The target is a GYD family protein.

Target sequence: MPHYISLIRYTQQGAANIKESPKRLDAAKKAAKAAKGKVHSWFLTMGKYDAVIISEFPDDETAARFLLSTGAAGNVSTQTLKAFTEDEFRKIAGSL

Starting binder: SQVEEAEEELDEAFEEFPEDIVFEFLPFMLAVMLQAAAEAPTRRERRRDRRIRRRAARRAKRRVRRSRAVSEARKRRILREVRALERQ

The predicted pose of the binder on its target:
């Protein structure tokens, strides 16, 4: 199942309402599960980004819809990388 | 079925979280049900799953209309998105 790495910045609104962020994350996990996806990891980060999420979804369209829904209320902005696991990378490299 | 599981996750979300947070994901979760119903392997399962999705959408729209947690403008936007999904 495809993996995604999402780099998150809180908007001014999101930072002002940061105490709601854990509830938003828990609701997001439930929404991901409904889509047969999974949030593997969430990290609060320091520096250029405020958080990092590692997730799986059945396909790119589902992942894109999920990510757009997470930003729709205006609390976060995201940049997302489609990611390959080490095992997937080894298979890709081995087929060259 | 995935539609039944998604309906259960949505119902649980309304029990566990403030409804304004759940509304952020509502169009996404209904879109999940729409896709899953279309992908069910038999005509009987597809028909059952569409009925479940329509029920979930009706209940969710009622929650949005009656909510005191979000502005009327936000309600209109959410309902427009849900109705657009129902037309697919």
């Amino acid at each position: 199942m495809p993996h995604y790495i999402s780099l998150i910045r809180y908007t001014q609104q999101g930072a002002a309402n940061i105490k709601e962020s854990p509830k938003r994350l828990d609701a997001a996990k439930k929404a991901a599960k409904a889509a047969k996806g999974k949030v593997h990891s969430w990290f609060l980060t320091m520096g250029k980004y405020d958080a990092v999420i590692i997730s799986e979804f059945p396909d790119d369209e589902t992942a894109a819809r999920f990510l757009l829904s997470t930003g729709a209320a205006g609390n976060v902005s995201t940049q997302t990388l489609k990611a390959f696991t080490e095992d997937e990378f080894r298979k890709i490299a081995g087929s060259l | 079925s995935q539609v039944e599981e998604a309906e259960e996750e949505l119902d649980e979300a309304f029990e566990e979280f403030p409804e304004d947070i759940v509304f952020e994901f509502l169009p996404f979760m209904l879109a999940v049900m729409l896709q899953a119903a279309a992908e069910a392997p038999t005509r009987r399962e597809r028909r059952r799953d569409r009925r479940i999705r329509r029920r979930a959408a009706r209940r969710a729209k009622r929650r949005v209309r009656r909510s005191r947690a979000v502005s009327e403008a936000r309600k209109r936007r959410i309902l427009r998105e849900v109705r657009a999904l129902e037309r697919q």

Every structure and binding effect described here is computed, not measured.

## Variant 1: P18V

P18V is predicted to diminish binding. The binder's P18 sits in the loop between its first two helices and rests against the target's K23, a contact valine fails to hold. Proline restricts the backbone, so it may also help shape this loop.

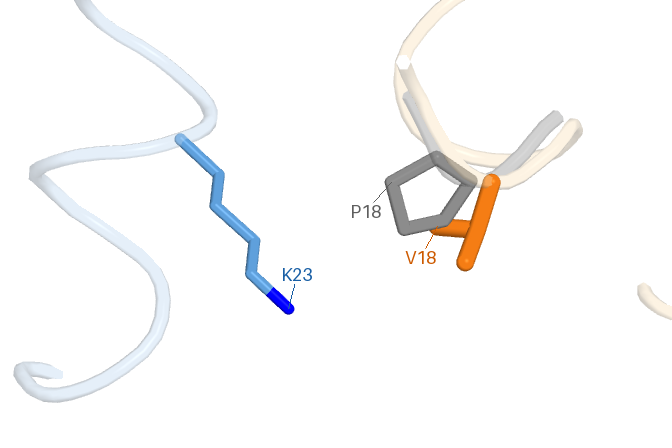
P18V beside the target's K23, with the old side chain in gray, the new one in orange and target residues in blue. Only one of the repeated predictions is pictured each time, with dashes for its possible hydrogen bonds; some don't hold up in repeat predictions, and the text doesn't count them.

## Variant 2: E5Q, E12V, F17M, Q35E

Predicted affinity decreases with E5Q, E12V, F17M and Q35E. On binder helix 1, E5 and E12 give up salt bridges to the target's K36 and K30. In the loop, M17 keeps phenylalanine's contacts. The binder's new E35 pairs with the target's R65 but lies near the like-charged E61. Lost charge pairing is a plausible cause, though no mutation is tested alone.

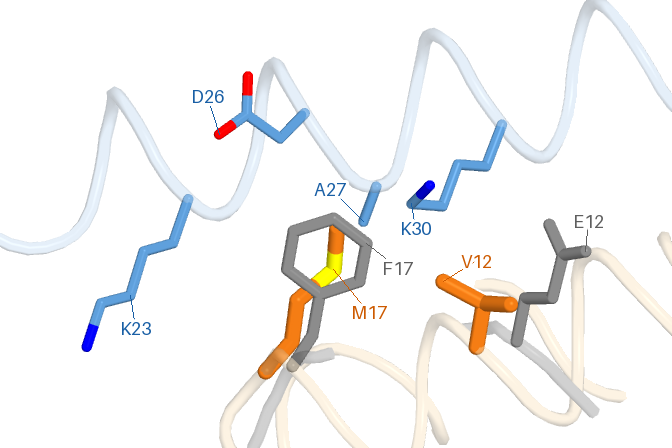
F17M and E12V with the target's K23, D26, A27 and K30.

## Variant 3: A13K, F25I

Together, A13K and F25I are expected to hurt badly, and the model no longer places the binder with confidence. On binder helix 2, F25 covers the target's A27, A28, A31 and T70, a patch the smaller isoleucine may fill poorly. A13K also puts a positive charge near the target's K30. Either could be responsible.

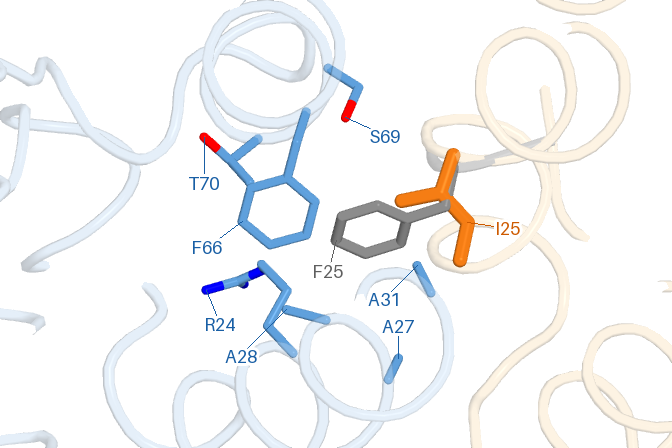
F25I overlaid on the parent's pose, with the target's A27, A28, A31 and T70.

## Variant 4: A6Y

A6Y causes a large decrease in predicted affinity. On binder helix 1, A6 only grazes the target's A34, whereas tyrosine leans on both A34 and K36. Meanwhile, the binder's A13 settles against the target's K30, and E9 loses hold of K33. The bulky ring may be nudging the helix out of place.

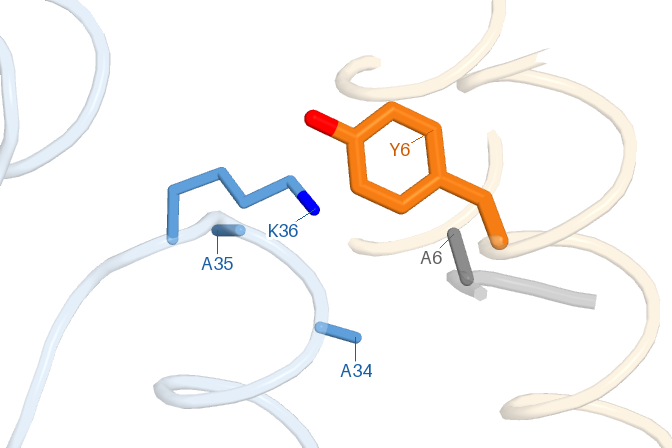
A6Y with the target's A34, A35 and K36.

## Variant 5: Q2H

Q2H is expected to help. Near the start of binder helix 1, histidine keeps glutamine's contact with the target's K36 and adds a hydrogen bond to the backbone of A34. Its ring can donate a hydrogen bond to a carbonyl, which may secure this end of the helix. The variant becomes the parent sequence.

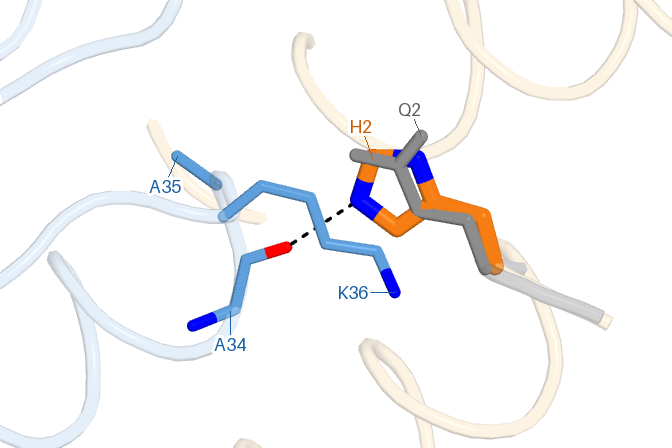
Q2H with the target's A34, A35 and K36.

## Variant 6: E9M, E24A

With E9M and E24A, predicted affinity stays about the same. On binder helix 1, M9 trades salt bridges with the target's K30 and K33 for nonpolar contact with those lysines, and still touches A34. On helix 2, E24A removes a salt bridge to the target's R24. Either these charge pairs matter little or new packing offsets their loss. The parent sequence stands.

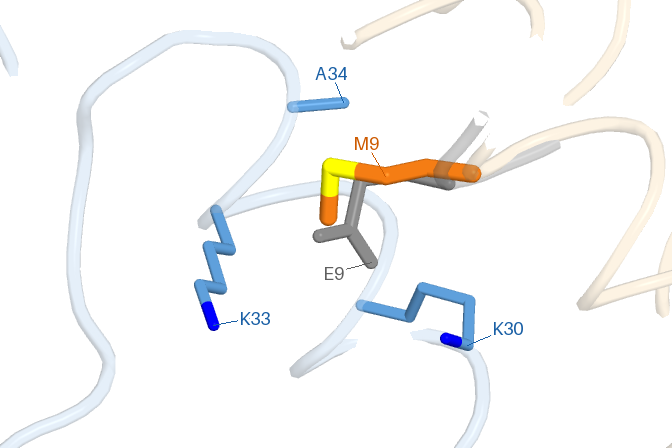
E9M with the target's K30, K33 and A34.

## Variant 7: E24D

E24D is predicted to make little difference to binding. The shorter acid still touches the target's A73 but loses the salt bridge to R24, and the binder's F28 slips off the target's T62. This again suggests that the R24 bridge is dispensable. The mutation is not kept.

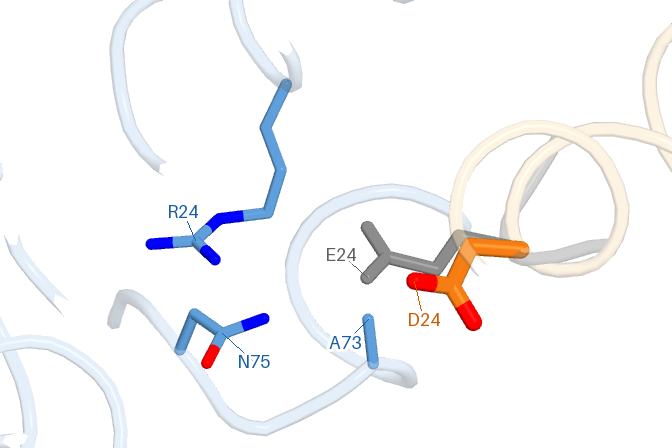
E24D with the target's R24, A73 and N75.

## Variant 8: F17L, R53F

The pair F17L and R53F is predicted to boost binding. In the binder's loop, leucine meets the same target residues as phenylalanine: D26, A27 and K30. Position 53, on helix 3, makes no lasting target contact before or after. Elsewhere, the binder's E9 loses its bridge to the target's K30, and F28 leaves T62. The contacts do not explain the gain. Both mutations enter the parent sequence.

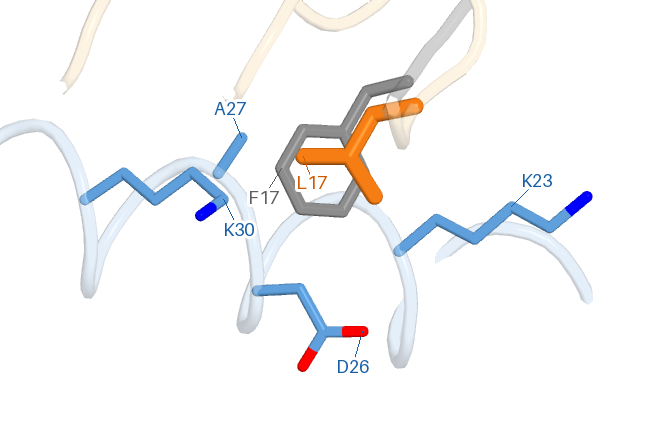
F17L with the target's K23, D26, A27 and K30.

## Variant 9: E9I

E9I leaves predicted affinity essentially unchanged. Isoleucine gives up the salt bridge to the target's K33 and lies against K30, K33 and A34, while the binder's A6 draws away from A34. Lysine has a long hydrocarbon stem beneath its charge, which may be why a nonpolar partner serves as well as an acid. The parent sequence keeps E9.

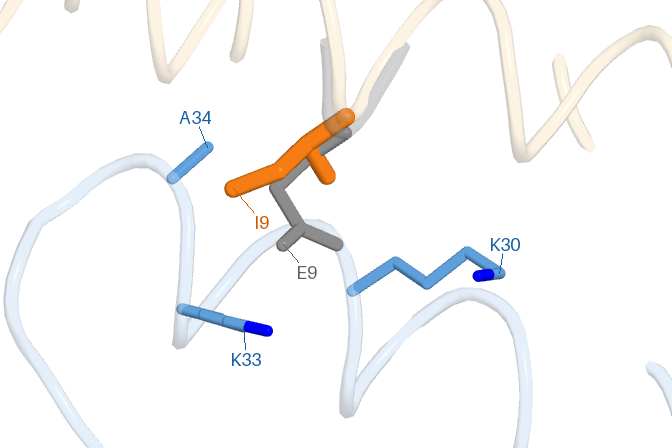
E9I with the target's K30, K33 and A34.

## Variant 10: E9I, L17W, E24L, F25I

Combining E9I, L17W, E24L and F25I is expected to hurt severely, and no reliable binding pose emerges. E9I was harmless alone, and binder position 24 has tolerated other changes. Suspicion falls on tryptophan crowding the loop's contact with the target's D26, A27 and K30, and on the loss of the binder's F25 ring, as in variant 3.

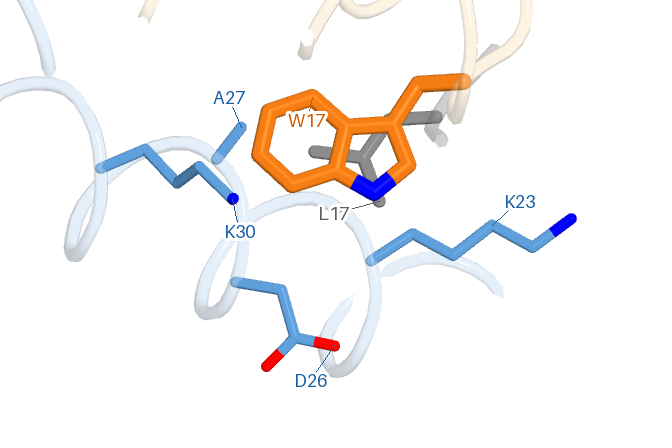
L17W with the target's K23, D26, A27 and K30.

## Variant 11: E9I, I52R

No real change in binding is predicted for E9I with I52R. The binder's I9 again lies across the target's K30, K33 and A34. Neither isoleucine nor arginine at position 52, on helix 3, holds a target contact, which fits the match to E9I alone. Neither mutation is adopted.

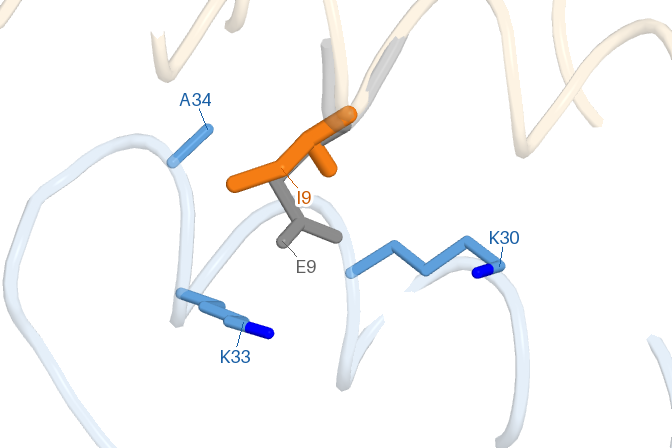
E9I beside the target's K30, K33 and A34.

## Variant 12: L17R, F28K

Predicted affinity decreases sharply with L17R and F28K, and the binder's placement becomes uncertain. On binder helix 2, F28 nestles among the target's A31, A35, R65 and F66. Lysine would put a charge into this largely nonpolar site, close to R65, while R17 would add one near the target's K30. Both look unfavorable, but their effects cannot be separated.

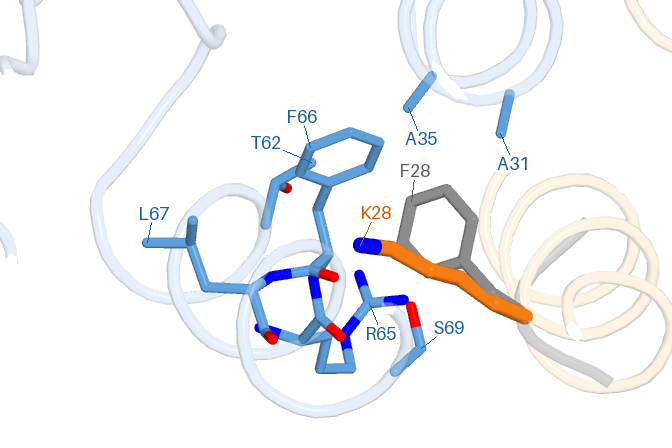
F28K overlaid on the parent's pose, with the target's A31, A35, R65 and F66.

## Variant 13: H2F, E9D, L17Y, F28Y

H2F, E9D, L17Y and F28Y are predicted to diminish binding greatly, leaving no trustworthy model of the complex. Phenylalanine cannot make H2's side-chain hydrogen bond to the target's A34, and D9 has less reach toward K33. The tyrosines add bulk and polarity at nonpolar binder positions, and the site around F28 may have no room for a hydroxyl. Any of these could contribute.

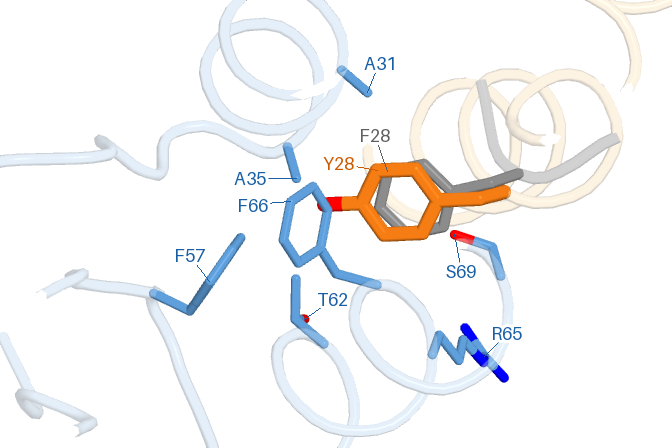
F28Y with the target's A31, A35, R65 and F66.

## Variant 14: E9I, F25Y, M29F, E45A

Predicted affinity increases with E9I, F25Y, M29F and E45A. On binder helix 2, Y25 keeps phenylalanine's contacts, extends to the target's F66 and S69, and hydrogen bonds to T70. Where M29 touched only the target's A31, F29 also reaches K30 and A34. I9 sits as it did in earlier variants, and position 45 on helix 3 stays clear of the target.

Since E9I was neutral alone, the two rings are the likeliest source of the gain, though neither is isolated. All four mutations join the parent sequence.

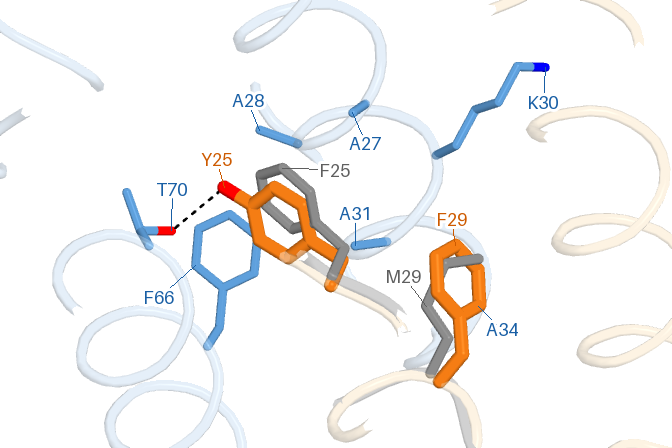
F25Y and M29F with the target's A27, A28, K30, A31, A34, F66 and T70.

## Variant 15: A6W

A6W is expected to hurt a great deal. Tryptophan touches the target's A34 and K36 and hydrogen bonds to the A34 backbone. However, the binder's H2 loses its own bond to that backbone, and Q35 loses one to the target's R65. As with tyrosine, a large ring here seems to gain contacts at the expense of the surrounding fit.

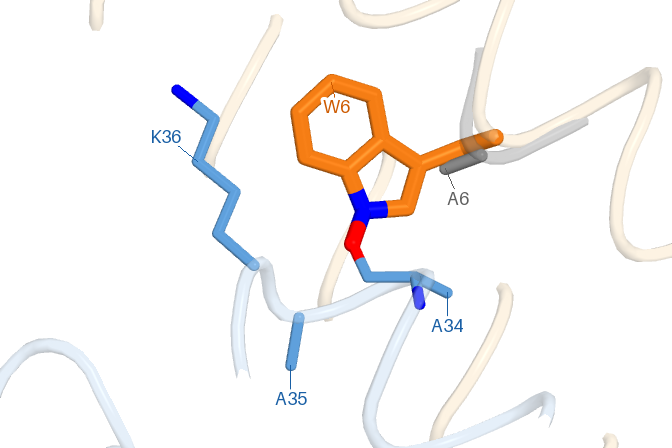
A6W with the target's A34, A35 and K36.

## Variant 16: Y25D

Y25D alone is predicted to diminish binding drastically, and the model cannot settle on a pose. Aspartate removes the ring spanning the target's A27, A28, A31, F66, S69 and T70. Burying a short, charged side chain on this mostly nonpolar surface is probably costly too.

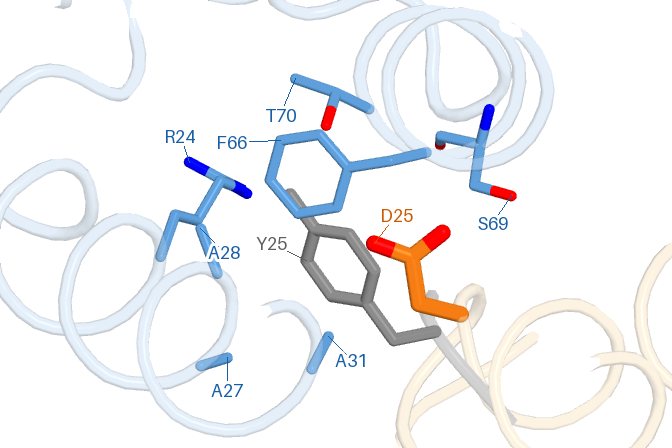
Y25D overlaid on the parent's pose, with the target's A27, A28, A31, F66 and T70.

## Variant 17: E12R, E24R, Y25F, F28L

With E12R, E24R, Y25F and F28L, predicted affinity decreases steeply and no dependable pose remains. The new arginines replace acids paired with the target's K30 and R24, likely turning attraction into repulsion. Y25F removes the hydroxyl that bonds to the target's T70, and L28 offers less surface to the site around F66. Earlier parents had F25, so that reversal alone is unlikely to explain the collapse.

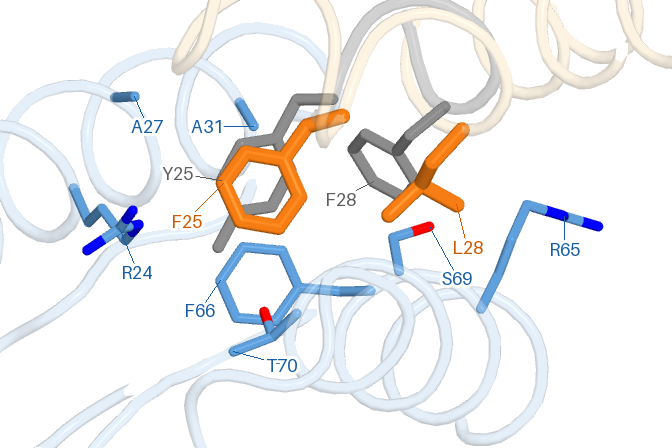
Y25F and F28L overlaid on the parent's pose, with the target's A27, A31, R65, F66 and T70.

## What the target wants

The best design is variant 14, which carries Q2H, E9I, F17L, F25Y, M29F, E45A and R53F. Its interface is modelled with confidence, and its predicted binding is far better than the starting binder's.

Final sequence: SHVEEAEEILDEAFEELPEDIVFEYLPFFLAVMLQAAAEAPTRRARRRDRRIFRRAARRAKRRVRRSRAVSEARKRRILREVRALERQ

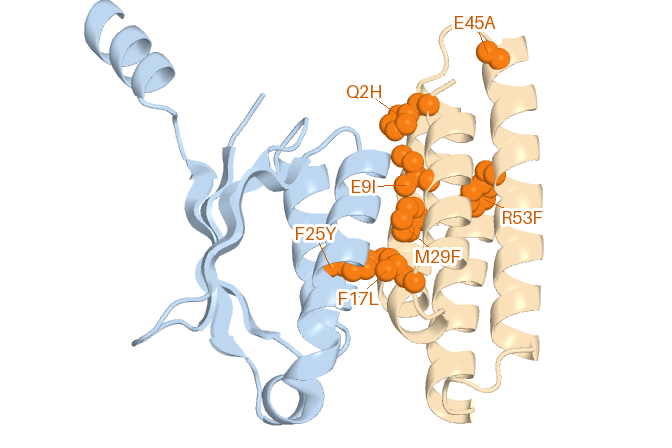
The final complex, with the target in pale blue, the binder in pale orange and side chains that differ from the start as orange spheres.

The predictions favor aromatic rings on binder helix 2, covering the target's alanine-rich surface. Y25 spans A27, A28 and A31 and bonds to T70, F28 fits beside R65 and F66, and F29 reaches toward A34. The binder's I21 and V32 flank this core. In the loop, the favored design has leucine at 17 and proline at 18.

Along helix 1, the predictions favor histidine at 2 for the target's A34 backbone, a small residue at 6, and acids at 5, 12 and 16 facing the target's K36 and K30. Position 9 accepts an acid or a nonpolar side chain, and the salt bridge from position 24 appears optional.

The changes to avoid are large rings at binder position 6, valine at 18 and aspartate at 25. Replacing F28, putting isoleucine at 25 and setting positive charges opposite the target's lysines and arginines also look risky, though those were tested only alongside other mutations.